Q: What surface does the binder cover, and what are the starting sequences?

A: It covers a long helical face of an Oberon coiled-coil region domain-containing protein from Zingiberales. The binder is a 65-residue minibinder with two helices joined by a loop.

Target, possibly one domain of the protein: MSISTLQPSATEESHGYARSLQLLKQQTAEQIRLAAVENAYAERIRELTRRELELAEQEFARARLVWERARDEVKKAERMKEIATRRINSACLEITCYSCHQRFRP

Starting binder: MSREERLEAERRELQARFKELGRILKASLDSPDNSPAAQARVAELFKEMREVIRELREVRRELRR

Backbone model:
């Protein structure tokens, strides 16, 4: 083993510095790659969430349409009941009128 | 206030709540914040939106009685 083994402090420090810099570059590149993967995953989650929101909006719109049709049916039934009640009341007044005139005026 | 008028007012309130929840959720999704806290807020908003839909269906069933 030559004098270079005994005197390589500067050379060993240069190799240690170069090795440390290489490891830092590799660690930095790996962190960038992991961040890109994480970002791609987050973007996919956001896209799936947007689709879920669209489906929820469609479900609400359908429930709203069903509600509107039920409301319209109730309004229609109320109008029909009101018309029928007026016809019954008119018939009842006619019957009561005939009954009153016939029963109390012999 | 008639039953139909009360139920109509409730339906309008549910629609306003649903629209506001949807607006907040869309704004949250336009943000780059993907933290666990942001994800929890999104999940809560969906829970509230599903509840509003359930409530609207309840109002419809009450209307038909």
């Amino acid at each position: 083993m030559s004098i270079s083994t005994l005197q390589p402090s500067a050379t060993e420090e240069s190799h240690g510095y170069a090795r440390s810099l290489q490891l830092l570059k590799q660690q930095t590149a790996e962190q960038i790659r992991l961040a890109a993967v994480e970002n791609a995953y987050a973007e996919r989650i956001r896209e799936l969430t947007r689709r879920e929101l669209e489906l929820a909006e469609q479900e609400f719109a359908r429930a709203r349409l069903v509600w509107e049709r039920a409301r319209d049916e109730v309004k229609k039934a109320e109008r029909m009941k009101e018309i029928a009640t007026r016809r019954i009341n008119s018939a009842c007044l006619e019957i009561t009128c005939y009954s009153c005139h016939q029963r109390f005026r012999p | 206030m008639s039953r139909e008028e009360r139920l109509e007012a409730e339906r309008r309130e549910l629609q306003a709540r649903f629209k506001e929840l949807g607006r907040i959720l869309k704004a949250s999704l336009d943000s780059p914040d993907n933290s666990p806290a942001a994800q929890a807020r999104v999940a809560e908003l969906f829970k509230e939106m599903r509840e509003v839909i359930r409530e609207l269906r309840e109002v419809r069933r009450e209307l038909r009685r």

The target's face runs from about A42 to V74, with hydrophobic L53, F60 and W67 set among charged side chains. Every structure here, and every gain, loss or tie, is a computational estimate rather than a measurement.

Q: Binder K26 touches target L53 and pairs with E57, N34 meets target A42 and R46, and R60 lies against target V66 and W67. Is K26R/N34Q/R60W predicted to help or hurt?

A: It hurts badly, and the variant cannot be placed reliably on the target. Tryptophan may be too bulky beside target W67, but simultaneous mutations obscure the cause.

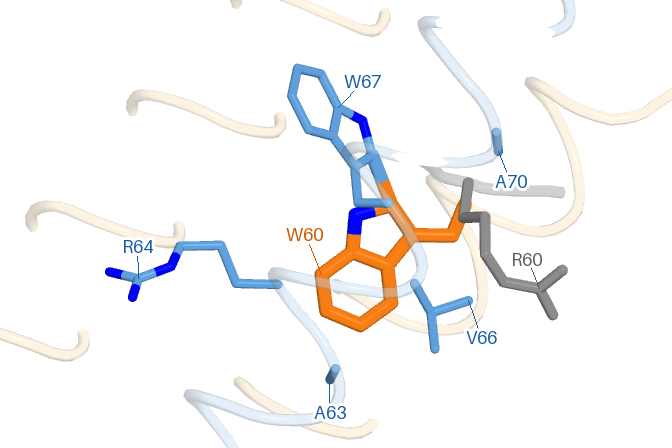
R60W is shown near target V66, W67 and A70, with the old side chain gray, the new one orange and target residues blue. Dashes in these pictures mark polar contacts in a single prediction; a bond that most other predictions lack is treated as absent in the text.

Q: Binder E8 touches target W67 and pairs with R71, Q15 rests on target F60, and D30 grazes target R50. Where does E8L/Q15F/D30W stand relative to the starting design?

A: Far behind in predicted binding, with no dependable pose. Leucine cannot keep the salt bridge, and the new rings may be hard to accommodate.

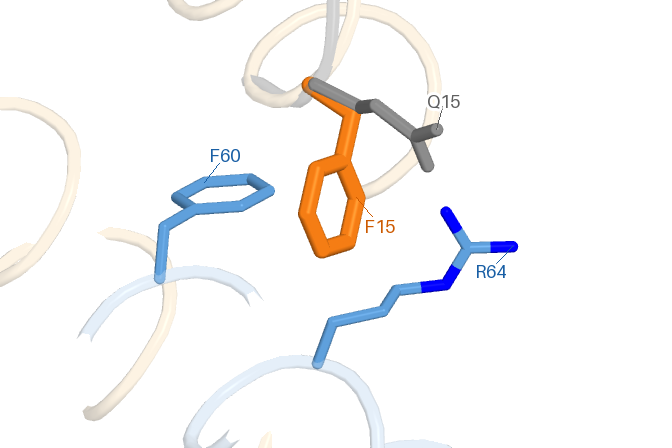
Q15F, laid onto the earlier design's pose, is shown near target F60 and R64.

Q: Binder L25 touches target L53, N34 hydrogen-bonds to target R46, and L63 sits among target W67, A70, R71 and V74. Is L25A/N34D/L63A expected to bind more tightly?

A: No, far more weakly, and its placement is uncertain. Trimming both leucines probably removes hydrophobic surface that holds each helix against the target.

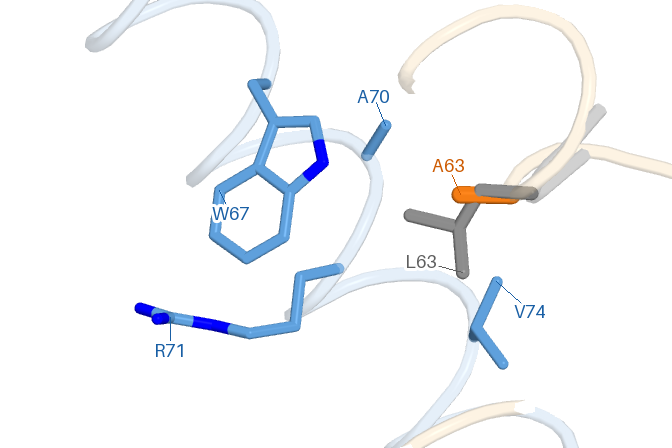
L63A is shown with target W67, A70, R71 and V74.

Q: Binder L7 brushes target W67, R11 lies against that ring near target R71, and F46 covers target T49, E52 and L53. What's the predicted verdict on L7Q/R11K/F46G?

A: Strongly unfavorable, with no trustworthy complex. Glycine is a plausible culprit, since it removes the side chain and tends to destabilize helices.

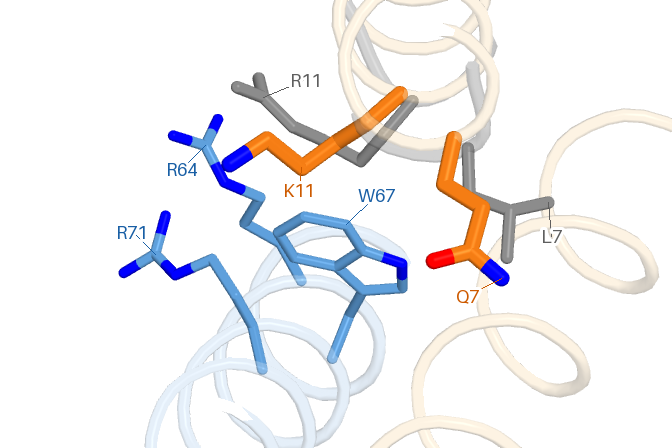
R11K and L7Q, laid onto the earlier design's pose, are shown near target R64, W67 and R71.

Q: Binder E8 pairs with target R71, Q15 touches target F60, and R60 meets target V66 and W67. With E8K/Q15Y/R60Y, would the modelled complex be more or less stable?

A: Much less stable, without a clear arrangement. Lysine may repel target R71, and aromatic rings at binder positions 15 and 60 may crowd the interface.

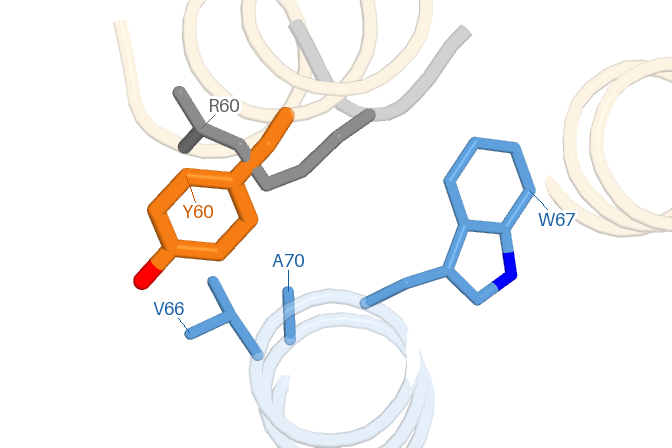
R60Y is shown beside target V66, W67 and A70.

Q: Binder L29 touches target T49 and R50, N34 bonds to target R46, and R57 pairs with target E59. Does L29M/N34K/R57I help or hurt?

A: It is predicted to hurt greatly, leaving the binder's position unresolved. Isoleucine cannot form the salt bridge, and lysine could put positive charge beside target R46.

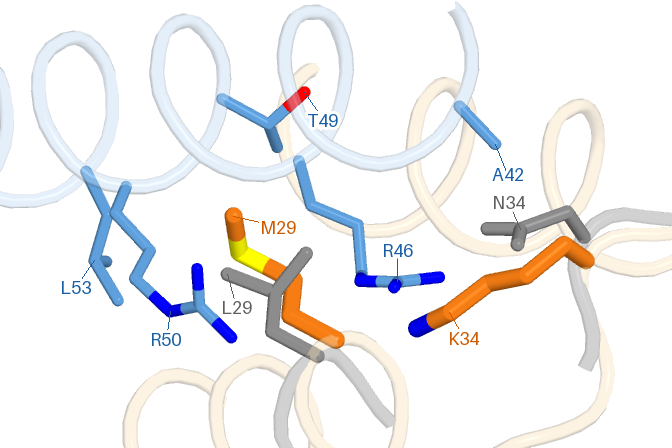
L29M and N34K, laid onto the earlier design's pose, are shown near target A42, R46, T49, R50 and L53.

Q: Binder L29 meets target T49 and R50, N34 meets target A42 and R46, and V59 touches target W67. Where does L29D/N34D/V59F stand?

A: Far behind the start in the predictions, with no credible pose. Aspartates might seem suited to the target's arginines, but losing leucine's nonpolar surface or crowding W67 may outweigh any attraction.

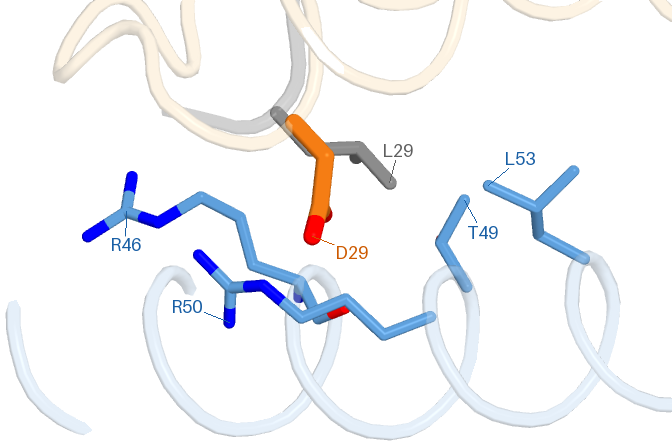
L29D, laid onto the earlier design's pose, is shown near target R46, T49, R50 and L53.

Q: Binder A43 and E48 have no consistent target contact, while R60 touches target V66 and W67. Does A43R/E48Q/R60A bind more tightly?

A: Yes, predicted binding is tighter, making this the best design so far. Binder R43 and Q48 make no lasting contact, A60 still touches target V66 and W67, and binder R11 no longer sits close to the like-charged target R71. A small side chain may let the helix settle more comfortably, though no mutation can be credited alone.

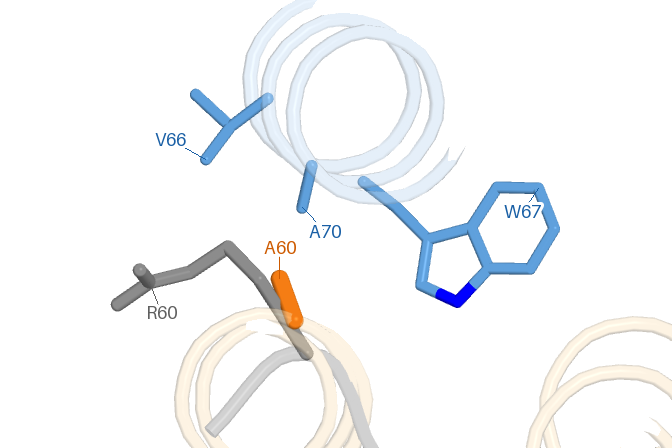
R60A is shown with target V66, W67 and A70.

Q: In that design, binder E8 touches target W67, F46 covers target T49, E52 and L53, and A60 meets target V66 and W67. What's the verdict on E8I/F46E/A60V?

A: Far weaker predicted binding, with no reliable placement. The new glutamate would face the acidic target E52, and branched valine may fit poorly where alanine sits.

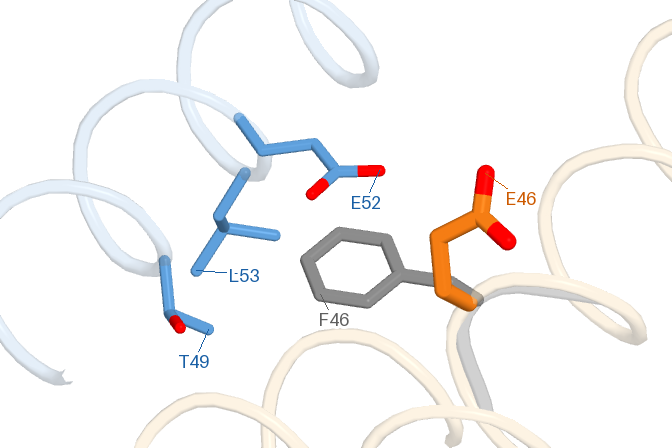
F46E, laid onto the earlier design's pose, is shown near target T49, E52 and L53.

Q: Binder E8 touches target W67, D30 has no regular partner, and R57 pairs with target E59. Would E8K/D30G/R57Y make the complex more or less stable?

A: Much less stable as modelled, and the pose is in doubt. Tyrosine gives up the salt bridge, while glycine could loosen the end of the first helix.

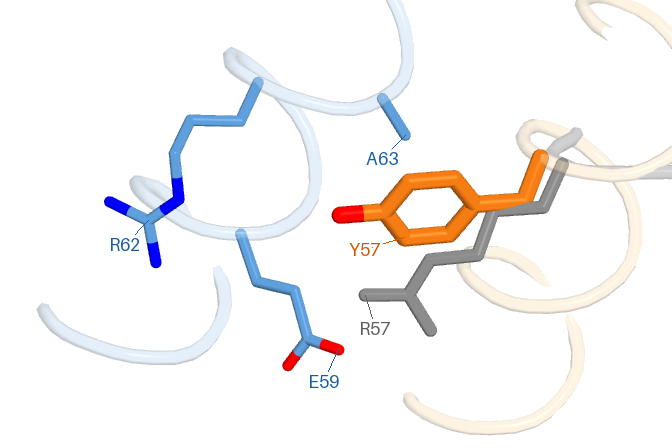
R57Y, laid onto the earlier design's pose, is shown near target E59, R62 and A63.

Q: Binder L25 touches target L53, L29 meets target R46, T49 and R50, and F46 covers target T49, E52 and L53. Does L25R/L29Y/F46N help or hurt?

A: It hurts predicted binding severely. Binder R25 reaches target T49 and L53, Y29 keeps target R46 and R50 but loses T49, and N46 hydrogen-bonds to target E52 while leaving T49 and L53. Polar groups probably make a poor replacement for this hydrophobic cluster.

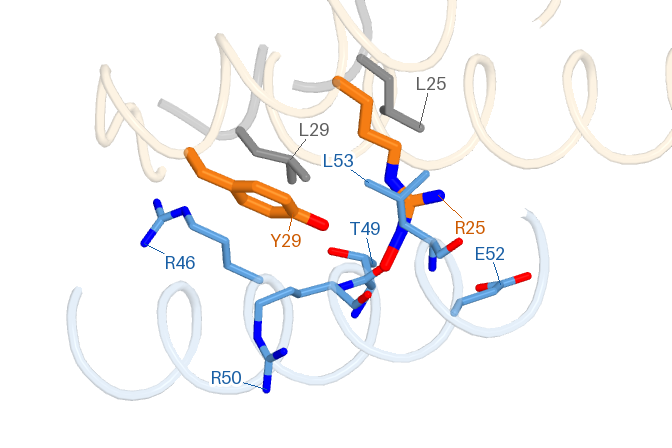
L29Y and L25R are shown with target R46, T49, R50, E52 and L53.

Q: Binder R11 lies by target R64 and W67, Q15 touches target F60 and bonds to R64, and F18 covers target A56, E57 and F60. Where does R11F/Q15A/F18E stand?

A: Behind the best design so far in predicted binding. Binder F11 rests against target R64 and W67, but A15 hardly reaches target F60, and E18, though still touching F60, sits near target E57. Thinner coverage of F60 and repulsion between the glutamates are likely costs.

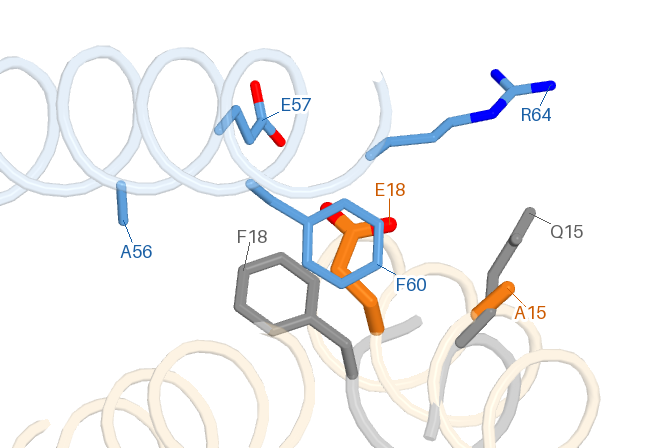
F18E and Q15A are shown with target A56, E57, F60 and R64.

Q: Binder Q15 meets target F60 and R64, Q39 has no persistent contact, and F46 covers target T49, E52 and L53. Does Q15I/Q39N/F46L bind more tightly?

A: Yes, it is predicted to, and it becomes the best design so far. Binder I15 lies against target F60 and R64, while L46 retains only target E52. Binder N39 touches target I45 and hydrogen-bonds to target R46 and the backbone of A42. Elsewhere, binder S28's backbone bonds to target R46, and binder R11 pairs with target E68. Better anchoring near the loop and a nonpolar partner for F60 may both contribute.

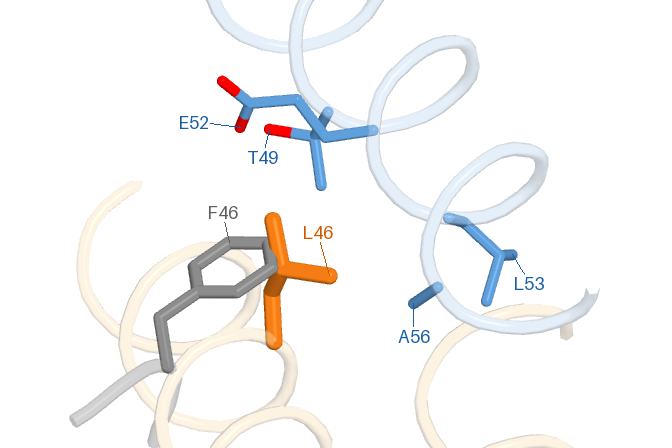
F46L is shown with target T49, E52, L53 and A56.

Q: Now binder L25 touches target T49 and L53, N34 bonds to target N39 and E43, and I53 meets target A56, E59 and F60. What's the verdict on L25R/N34M/I53L?

A: Unfavorable, with weaker predicted binding. Binder L53 keeps isoleucine's contacts, but R25 loses target T49, and M34 touches target E43 and R46 without the hydrogen bonds. Binder K26 also loses its salt bridge to target E57. These lost polar contacts may explain the decline.

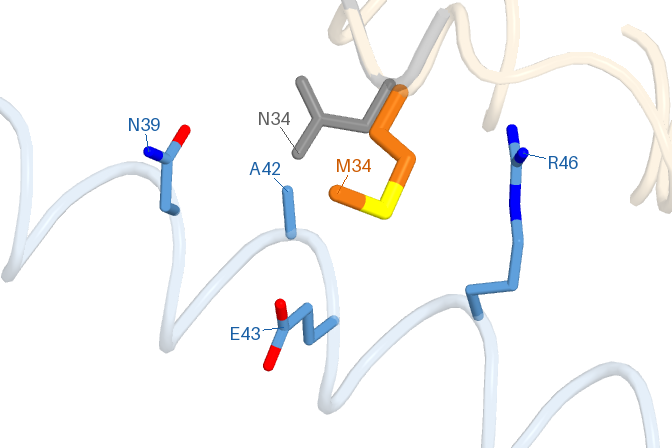
N34M is shown with target N39, A42, E43 and R46.

Q: Binder N39 bonds to target A42 and R46, L46 touches target E52, and R57 pairs with target E59. Would N39E/L46F/R57K make the complex more or less stable?

A: Far less stable in the prediction. Binder F46 regains target T49 and L53, but E39 disengages and K57 touches target A63 instead of pairing with E59. The backbone of binder S28 and D33 also releases target R46. Restored hydrophobic contact apparently cannot offset these losses.

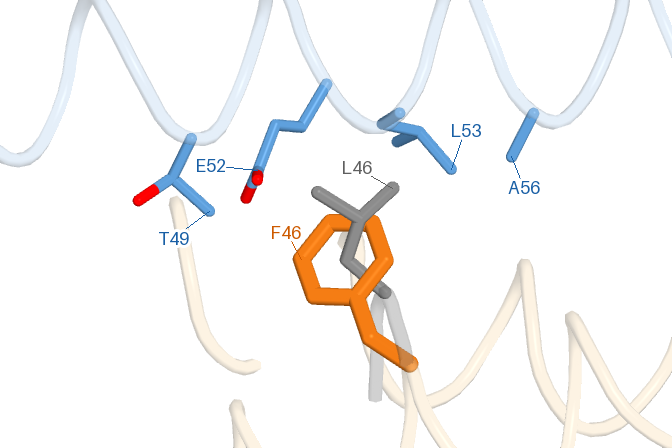
L46F is shown with target T49, E52, L53 and A56.

Q: Binder F18 touches target E57 and F60, while N39 and the backbone of S31 bond to target R46. Does F18Y/S31N/N39V help or hurt?

A: Neither, by the predictions, so it is not carried forward. Binder Y18 keeps the ring contacts and adds hydrogen bonds to target E57 and the backbone of A56. Binder N31 only skims target R46 and V39 touches target A42 and I45, but binder N34 now bonds to R46. Gains and losses seem to balance.

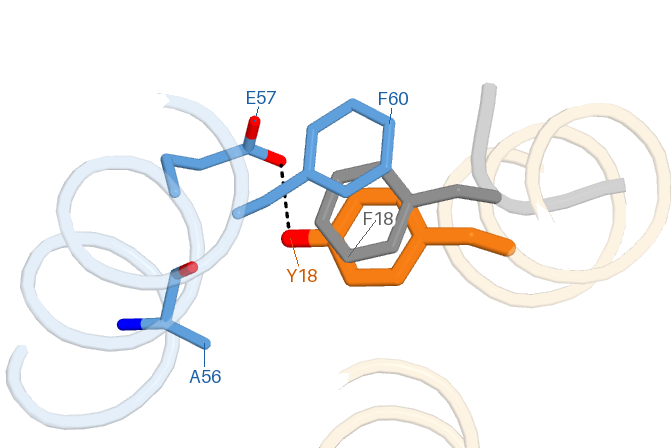
F18Y is shown with target A56, E57 and F60.

Q: Binder L25 touches target T49 and L53, N34 bonds to target N39 and E43, and the binder's own N39 holds target A42 and R46. Where does L25F/N34D/N39S stand?

A: Far behind the best design so far in predicted binding. Binder F25 keeps leucine's partners, but D34 merely touches target A42 and S39 has no stable contact. Binder S28 also lets go of target R46, suggesting that the network around the loop unravels.

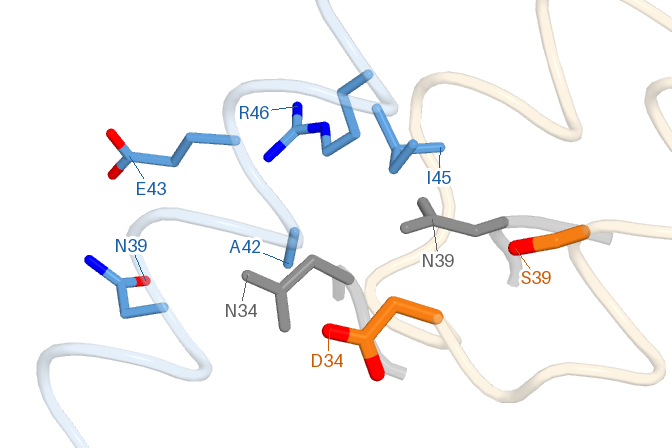
N34D and N39S are shown with target N39, A42, E43, I45 and R46.

Q: Binder L25 touches target T49 and L53, R43 now meets target I45, T49 and E52, and R64 touches target A70 and pairs with E73. Does L25Y/R43A/R64M bind more tightly?

A: No, predicted binding is much weaker. Binder Y25 adds a hydrogen bond to target T49's backbone, but A43 loses its contacts, including a salt bridge to target E52. Binder M64 touches target A70 and E73 without a complementary charge. Removing the arginines is a likely cost, although tyrosine may also displace binder L29, which loses contacts.

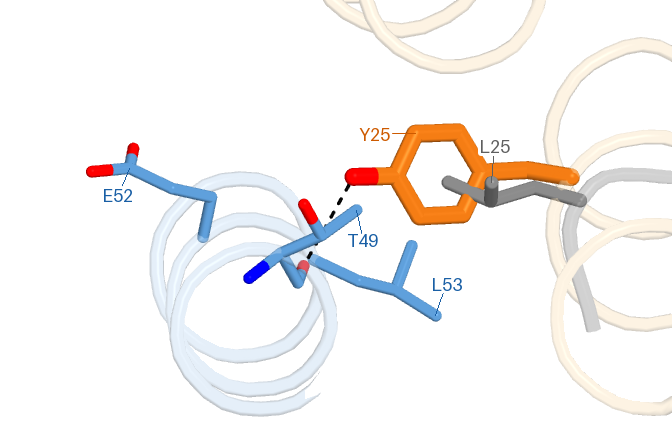
L25Y is shown with target T49, E52 and L53.

Q: Binder K19 sits near the like-charged target R64, V59 touches target W67, and E62 has no steady partner. What's the verdict on K19E/V59I/E62K?

A: No real change in predicted binding, so it is not kept. Binder E19 scarcely reaches target R64, I59 still touches target W67, and K62 stays unengaged. The charge changes are probably too peripheral to matter.

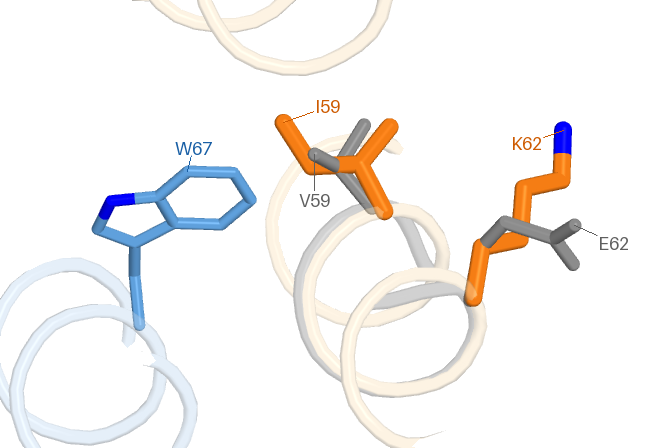
V59I and E62K are shown with target W67.

Q: Which design is best overall?

A: The one combining A43R/E48Q/R60A with Q15I/Q39N/F46L. Its predicted binding is far better than the start's, and its interface is modelled with confidence.

Final binder: MSREERLEAERRELIARFKELGRILKASLDSPDNSPAANARVRELLKQMREVIRELREVARELRR

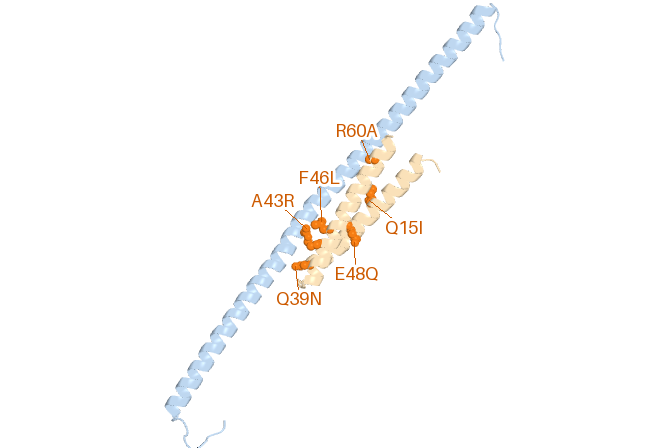
The whole final complex is shown with the target pale blue, the binder pale orange and the side chains that differ from the start as orange spheres.

Q: What does this target want from a binder?

A: The predictions favor a nonpolar strip with polar anchors, though mutations come in groups, so each preference is an inference. Binder L25 and L29 cover the target around T49 and L53, while I15, F18, I53 and L56 surround target F60. Binder V59, a small A60 and L63 fit around target W67.

Near the loop, the predictions favor asparagines at binder positions 34 and 39, with backbone hydrogen bonds to target R46, although valine at 39 is tolerated in one combination. Binder arginines at 43, 57 and 64 complement target E52, E59 and E73.

They disfavor aromatic bulk at binder position 60, replacing the leucines at 25 and 29, glycine or polar residues at 46, and acids facing target E52 or E57. Trading away salt bridges or the loop's hydrogen bonds for extra surface contact also tends to weaken predicted binding.